Antibody substitutions against a Malassezia ribosomal protein/NADH dehydrogenase domain-containing protein

How can antibody loops cover a surface that mixes greasy helical side chains, charges of both signs and a strand with backbone groups available for hydrogen bonding? That is the problem posed by this site on a Malassezia ribosomal protein/NADH dehydrogenase domain-containing protein, whose sequence here may be a single domain. All structures and changes in binding come from computation, not from experiment.

Target: MPSARELATVLEFLQTGAASRRLPGVKSLQFRVPKKFSDRRDWTLMRRELPRLVYANPALQVDVEHPNDEPPSMQVQFSNMPARTIVFGEKNASDIVRELMTMAQFTEKPASS

Starting antibody Fv: VH: DVQLQESGPGLVKPSQSLSLTCSVTGYSITGVFVLNWIRQFPGNKLEWMGYIDYLGDEAYNPSLKNRVSITRDTSKNQFFLKLNSVTAEDTARYYCTRKGPRDDYWGQGTLVTVSA VL: DIVMTQSQKFMSTSVGDRVSITCKASQNIGNYLAWYQQKPGQSPKLLIYSASNRFTGVPDRFTGSGSGTDFTLTINNMKSEDLADYFCQQYKTDPTTFGAGTKLELK

Backbone model:
């Protein structure tokens, strides 16, 4: 597995779409995912989408755990509302990110438009 | 602020193993980062040795794969280098590094001399 | 392994000069090229990634150019704090590899 591509991939991906990845009101994300990804969804989420989210949100804290034998999920901690959990189930990576961003927008009063 | 500091023995005998620790302060090593070991030989040549990343995955320079391992202890916020069967050609300054979305951090490096 | 060649080991320069440091890759690496600065007694610091993008906090007098196999780091209006070793790194193909470095010295 290429380590050189990992650096280039992280830096290059961070330049694309970063502004659209704002997560207002989100303090931290805790991922509970398998140690080895057998599902392309988990790989895409953890290797492609997560670095973009972190780039767009410099104060965001992220922790990754690998518990045995539980459904993969992400716990979301907010500044001003109770924590929520997104269980991945059959969702693809973009669905999970969209759900997270929808939750984040509810933490602020959106501008009218 | 993030700070990385290498520690370990400065002198290792040939055929023994070299073990180094990188202690990270300021942020957890479980954040979205790639944690590398890079060494610098006399004469300034840099060589990437391997990484462990935020998902616990590892990769190594193929020239070192059978001699090198990188591990981490997330509870102590540390990651480690082990290099087996060292020779005088392994004499170098060893750096731990952290690469992330907005990060380029290097430790100060620790000199390791392999000599009888 | 991809060999990165910095043909000039030393370059003499003066404050205010424009300095160009070259780096050649043994194979096409597209734009997967980084430049590092290393001052005496310090660890390397990232200056440029993706051949031409300045890393956060890097002064705009540092510019990177090139693609494929031939790359250049240019320092405009050289300052005394720019006296350092400069290394290129390819990160297209494992293992990632570095040039041997170019040392900038005062005339």
């Amino acid at each position: 597995m290429p380590s050189a591509r990992e650096l280039a991939t992280v830096l290059e991906f961070l330049q694309t779409g970063a502004a659209s990845r704002r997560l207002p009101g989100v303090k931290s994300l805790q991922f509970r995912v398998p140690k080895k990804f057998s599902d392309r969804r988990d790989w895409t989420l953890m290797r492609r989408e997560l670095p973009r989210l972190v780039y767009a949100n410099p104060a965001l804290q992220v922790d990754v755990e690998h518990p045995n034998d539980e459904p993969p999920s992400m716990q979301v901690q907010f500044s001003n509302m109770p924590a929520r959990t997104i269980v991945f189930g059959e969702k693809n990576a973009s669905d999970i990110v969209r759900e997270l961003m929808t939750m984040a927008q509810f933490t602020e009063k959106p501008a009218s438009s | 602020d993030v700070q990385l500091q290498e520690s370990g023995p400065g002198l290792v005998k040939p055929s023994q193993s070299l073990s180094l620790t990188c202690s990270v302060t300021g942020y957890s090593i479980t954040g979205v980062f790639v944690l590398n070991w890079i060494r610098q030989f006399p004469g300034n040549k840099l060589e990437w040795m391997g990484y462990i990343d935020y998902l616990g995955d590892e990769a190594y320079n193929p020239s070192l794969k059978n001699r090198v391992s990188i591990t981490r202890d997330t509870s102590k916020n540390q990651f480690f280098l082990k290099l087996n069967s060292v020779t005088a050609e392994d004499t170098a300054r060893y750096y731990c590094t952290r690469k992330g979305p907005r990060d380029d951090y290097w430790g100060q490096g620790t000199l390791v001399t392999v000599s009888a | 392994d991809i060999v990165m060649t910095q043909s000039q080991k030393f370059m003499s320069t003066s404050v205010g000069d424009r300095v160009s440091i070259t780096c050649k890759a043994s194979q096409n690496i597209g734009n997967y090229l980084a430049w590092y600065q290393q001052k005496p007694g310090q660890s390397p610091k990232l200056l440029i990634y993706s051949a031409s993008n300045r890393f956060t906090g890097v002064p705009d007098r540092f510019t990177g150019s090139g693609s494929g196999t031939d790359f250049t780091l240019t320092i405009n209006n050289m300052k005394s704090e720019d006296l350092a070793d400069y290394f290129c790194q390819q990160y297209k193909t494992d293992p990632t590899t570095f040039g041997a470095g170019t040392k900038l010295e005062l005339k």

HC and LC mark the antibody's heavy and light chains, and residues without either label belong to the target. Numbering is sequential along each chain and follows no antibody scheme. Each mutant is built on, and compared with, the best design so far, called the incumbent.

Mutant 1. What does HC G56L do in CDR-H2, where the glycine makes no steady contact with the target? Prediction: The mutant is predicted to bind far better and becomes the incumbent. Leucine packs against Lys35 and His66, probably covering surface that glycine leaves bare. Although HC Leu55 loses a backbone hydrogen bond to His66, CDR-H1 engages the target strand more fully: HC Tyr27 meets Gln61 and bonds to the Val62 backbone, and HC Thr30 pairs backbone to backbone with Val64.

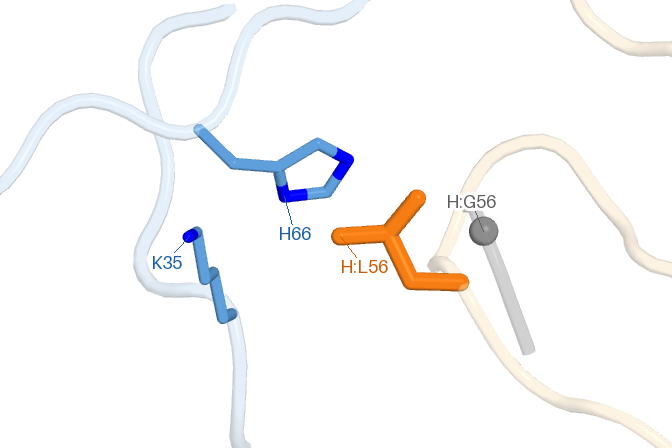
HC G56L with target Lys35 and His66, showing the old side chain in gray, the new one in orange and target residues in blue. In every panel, a dashed line is a polar contact in that particular model; only those that persist from model to model count as bonds in the text.

Mutant 2. How does HC L56F fare, putting an aromatic ring where leucine rests on Lys35 and His66? Prediction: It is computed to be unfavorable, so leucine stays. Phenylalanine forms a backbone hydrogen bond to Lys35 but lacks the leucine's packing, and HC Tyr27 loses its hold on the strand. The rigid ring may fit this spot less well.

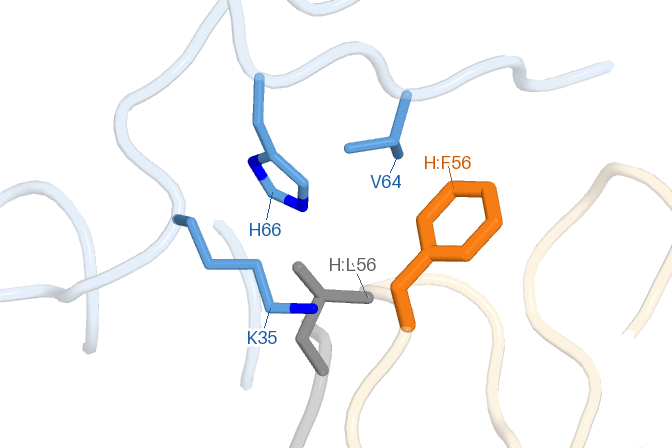
HC L56F with target Lys35, Val64 and His66.

Mutant 3. In CDR-H3, HC Arg102 lies against Tyr55 and Pro58 and hydrogen-bonds to the Tyr55 backbone. What follows from HC R102W? Prediction: This mutant is predicted to bind worse, and arginine is kept. Tryptophan makes the same contacts, so they do not explain the result, though neighboring HC Pro101 does slip off Pro51.

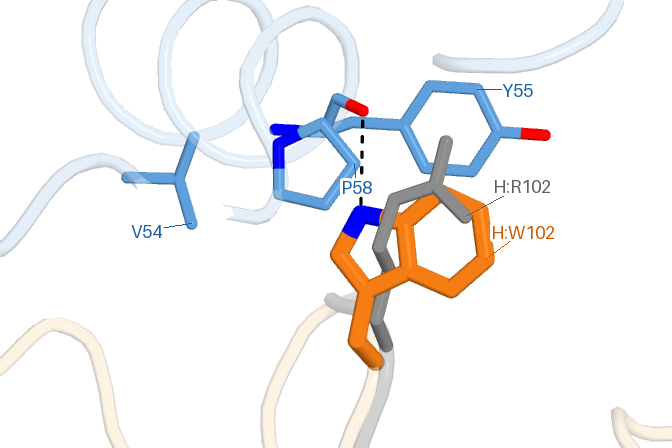
HC R102W with target Val54, Tyr55 and Pro58.

Mutant 4. What is the effect of LC Y32R, which puts a positive charge in place of a CDR-L1 tyrosine packed on Ala8? Prediction: Computed binding is about the same, and the incumbent stands. Arginine forms a salt bridge with Glu6, and LC Asp94 gains one with Arg5. These pairs may only repay the lost packing and the cost of taking charges out of water.

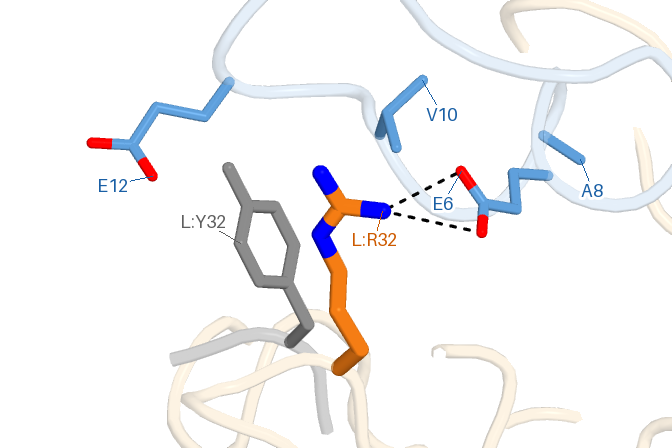
LC Y32R with target Glu6, Ala8, Val10 and Glu12.

Mutant 5. Does LC T93D matter, at a CDR-L3 threonine with no lasting target contact? Prediction: The substitution is predicted to be harmless but brings no gain, and it is not adopted. Aspartate finds no steady partner either, which probably explains the indifference.

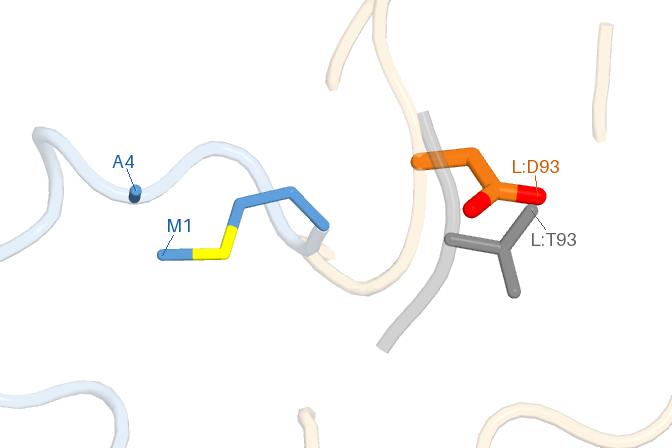
LC T93D with target Met1 and Ala4.

Mutant 6. What happens when HC Y51S, L56V and R102D are combined? The tyrosine packs on Pro2 and Ser3, the leucine on Lys35 and His66, and the arginine on Tyr55 and Pro58. Prediction: The set is computed to be highly unfavorable and is dropped. No reliable bound arrangement emerges, so new contacts cannot be described. Shrinking three contact residues at once, while reversing one charge, may remove too much interface, but no one substitution can be blamed.

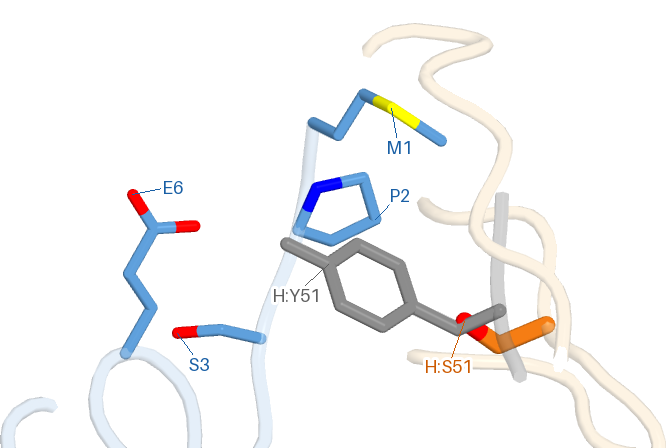
HC Y51S with target Met1, Pro2, Ser3 and Glu6.

Mutant 7. HC Thr30 in CDR-H1 touches and hydrogen-bonds to Asp63 while pairing with the Val64 backbone. What does HC T30K change? Prediction: It is predicted to be helpful, and the lysine joins HC Leu56 in a new incumbent. The backbone pairing and the packing on Asp63 survive, and salt bridges form with both Asp63 and Glu65. A long, positive side chain seems well suited to two acids on the same face of a strand.

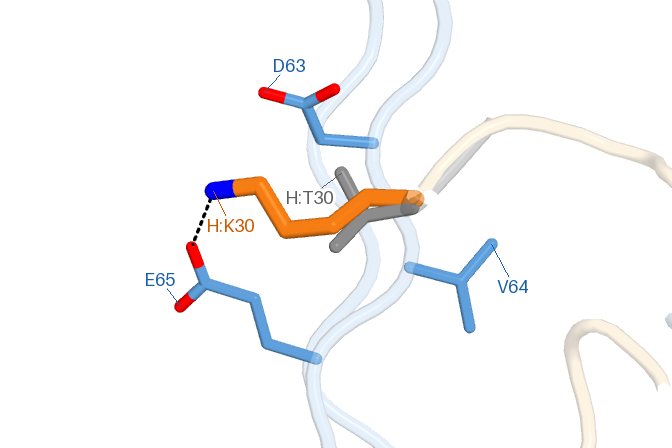
HC T30K with target Asp63, Val64 and Glu65.

Mutant 8. How do HC K30G, L55I and L56Y act together? Lys30 of the HC bridges Asp63 and Glu65, HC Leu55 packs on Phe37, Met46 and Arg47, and HC Leu56 covers Lys35 and His66. Prediction: The mutant is predicted to bind much worse and is set aside. Isoleucine and tyrosine keep their predecessors' partners, but glycine retains only the backbone bond to Val64, and HC Tyr27 leaves the strand. The missing salt bridges are a plausible cause, though the substitutions are not separated.

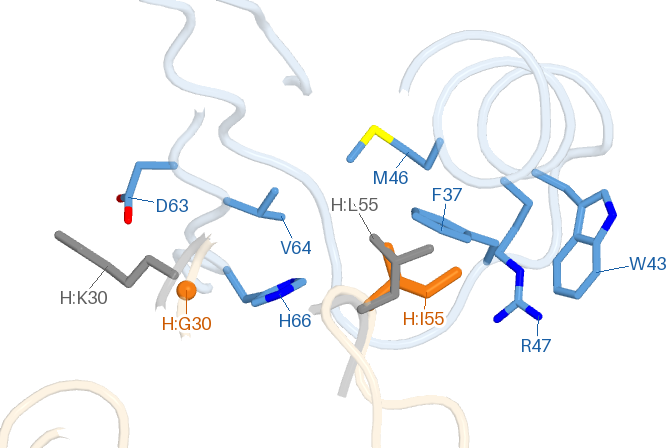
HC L55I and K30G with target Phe37, Trp43, Met46, Arg47, Asp63, Val64 and His66.

Mutant 9. What does LC Y32R do on the present incumbent, where the tyrosine only grazes Arg5 and Thr9? Prediction: No appreciable change is computed, so tyrosine remains. This time arginine pairs with Glu12 instead of Glu6. The switch of partner suggests a loosely held salt bridge of little net value.

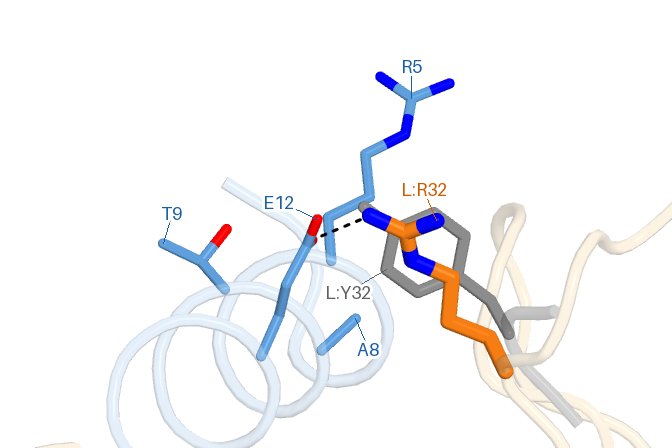
LC Y32R with target Arg5, Ala8, Thr9 and Glu12.

Mutant 10. What comes of HC K30T with LC N31K and LC Y32R? These replace the lysine bridging Asp63 and Glu65, an asparagine hydrogen-bonded to Glu12, and the tyrosine brushing Arg5 and Thr9. Prediction: The combination is predicted to be harmful, and the incumbent holds. Threonine offers Asp63 a hydrogen bond in place of the salt bridges, LC Lys31 hardly reaches Glu12, and LC Arg32 rests on Thr9. Undoing the gain of mutant 7 could account for this, although the lost bond to Glu12 may contribute.

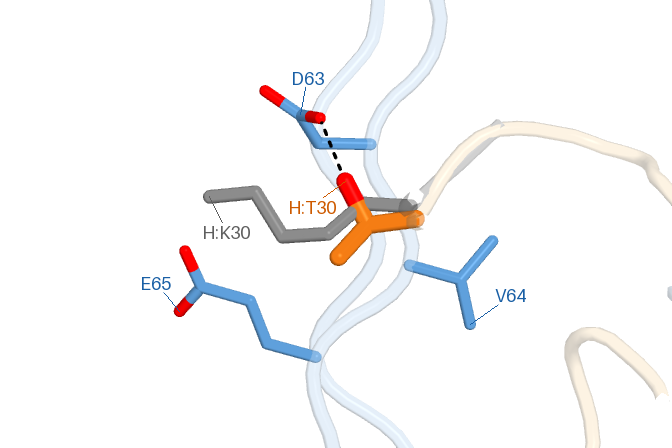
HC K30T with target Asp63, Val64 and Glu65.

Mutant 11. HC Val32 sits on a nonpolar helical patch of Leu50, Pro51 and Val54. How does HC V32I, one carbon larger, compare? Prediction: It is computed to be unfavorable, and valine is retained. Isoleucine keeps those partners and adds Val62, but HC Tyr27 loses its strand contacts and HC Lys30 its salt bridge to Asp63. The extra bulk may nudge CDR-H1 out of position.

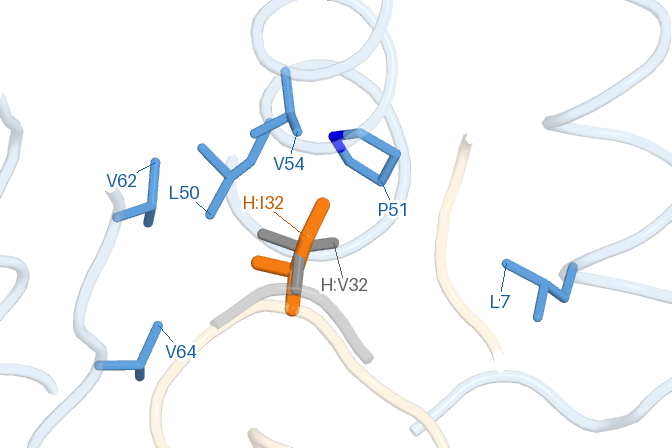
HC V32I with target Leu7, Leu50, Pro51, Val54, Val62 and Val64.

Mutant 12. With HC Lys30 in place, what does HC L56G do by removing the side chain that lies on Lys35 and His66? Prediction: The reversion is predicted to bind far worse, so leucine stays. Glycine makes only a backbone hydrogen bond to Lys35, while HC Tyr27 comes off the strand and HC Lys30 loses its pairing with Val64. This mirrors mutant 1 and suggests that the leucine also helps seat CDR-H1.

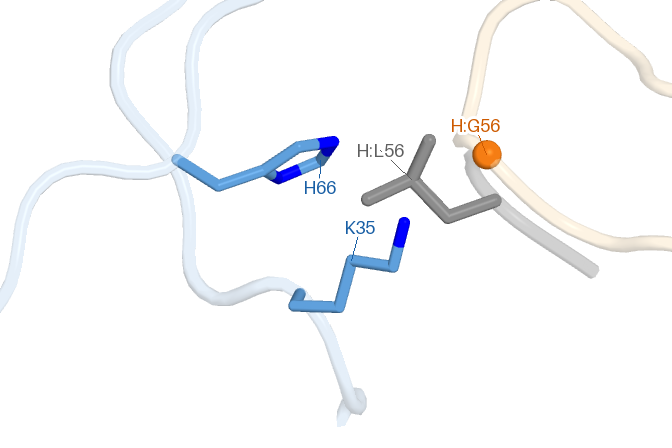
HC L56G with target Lys35 and His66.

Mutant 13. What is the result of HC G31A, adding a methyl group to a CDR-H1 glycine that just skims Val62? Prediction: A strongly harmful effect is predicted, and glycine is kept. Alanine makes no steady contact, HC Tyr27 loses Gln61 and Val62, and the backbone bond from HC Lys30 to Val64 disappears. The loop may need glycine's small size or backbone freedom to lie along the strand.

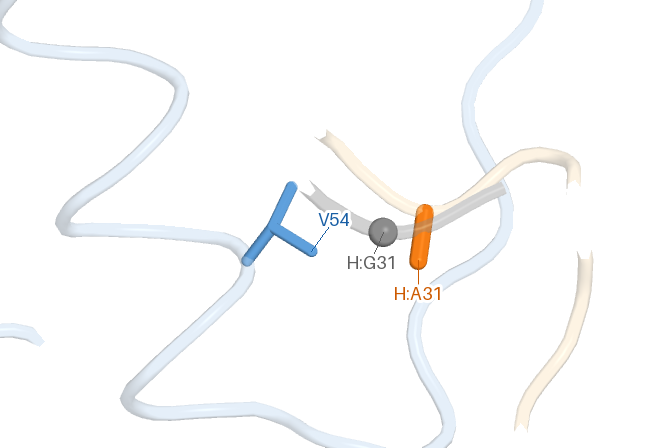
HC G31A with target Val54, the old binder laid onto the new pose.

Mutant 14. How does HC S28T fare at a CDR-H1 serine in faint contact with Asp63? Prediction: The mutant is predicted to bind worse and is not carried forward. Threonine packs on Gln61, which HC Tyr27 gives up along with its bond to Val62. HC Gly31 now pairs with the Val62 backbone, while HC Lys30 loses Val64. The branched side chain seems to shift the loop into a poorer alignment.

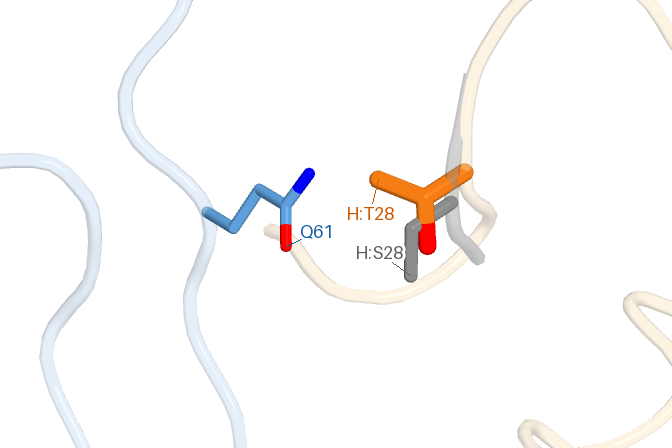
HC S28T with target Gln61, the old binder laid onto the new pose.

Mutant 15. What do LC Y32R, Y49V and Y91F do together? LC Tyr32 grazes Arg5 and Thr9, framework LC Tyr49 packs on Leu11 and hydrogen-bonds to Gln15, and LC Tyr91 in CDR-L3 rests on Thr9. Prediction: The set is computed to be favorable and becomes the incumbent. The arginine, valine and phenylalanine only lightly touch Glu12, Leu11 and Arg5, respectively, so contacts do not explain the gain. Since LC Y32R alone is neutral, one or both of the others probably contribute, but neither is tested singly.

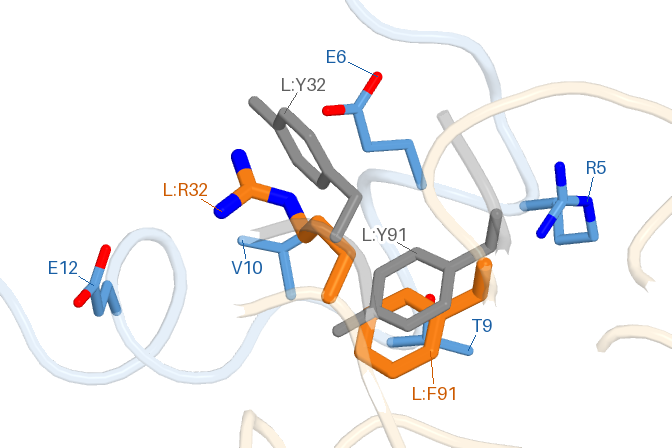
LC Y91F and Y32R with target Arg5, Glu6, Thr9, Val10 and Glu12.

The best design overall is mutant 15, carrying HC T30K and G56L with LC Y32R, Y49V and Y91F. It is predicted to bind far better than the start, with a confidently modelled interface.

Final antibody Fv: VH: DVQLQESGPGLVKPSQSLSLTCSVTGYSIKGVFVLNWIRQFPGNKLEWMGYIDYLLDEAYNPSLKNRVSITRDTSKNQFFLKLNSVTAEDTARYYCTRKGPRDDYWGQGTLVTVSA VL: DIVMTQSQKFMSTSVGDRVSITCKASQNIGNRLAWYQQKPGQSPKLLIVSASNRFTGVPDRFTGSGSGTDFTLTINNMKSEDLADYFCQQFKTDPTTFGAGTKLELK

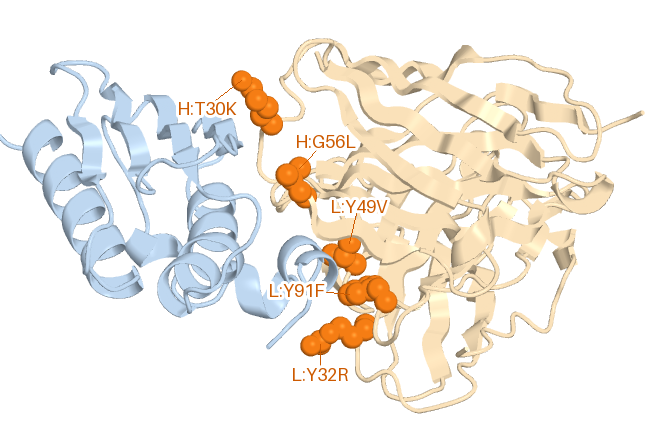
The whole final complex, with the target in pale blue, the binder in pale orange and side chains that differ from the start as orange spheres.

What does this target want from a binder? The predictions favor an interface carried mainly by the heavy chain, with leucine at HC 56 against Lys35 and His66 and lysine at HC 30 beside Asp63 and Glu65. They favor a CDR-H1 that lies along the target strand, with HC Tyr27 on Gln61, small residues at HC Ser28 and Gly31, and compact HC Val32 on the nonpolar patch. In CDR-H3, arginine is preferred to tryptophan at HC 102, against Tyr55 and Pro58.

The final model also places HC Leu55 on Phe37 and Met46, HC Asp53 and Asp57 in salt bridges with Arg47, HC Pro101 among Leu14, Pro51, Val54 and Tyr55, and LC Asn31 in a hydrogen bond with Glu12, though none of these is varied alone. The predictions argue against added bulk at HC 28, 31 or 32 and against glycine or phenylalanine at HC 56, and they show little reward for a lone new charge at LC 32 or 93.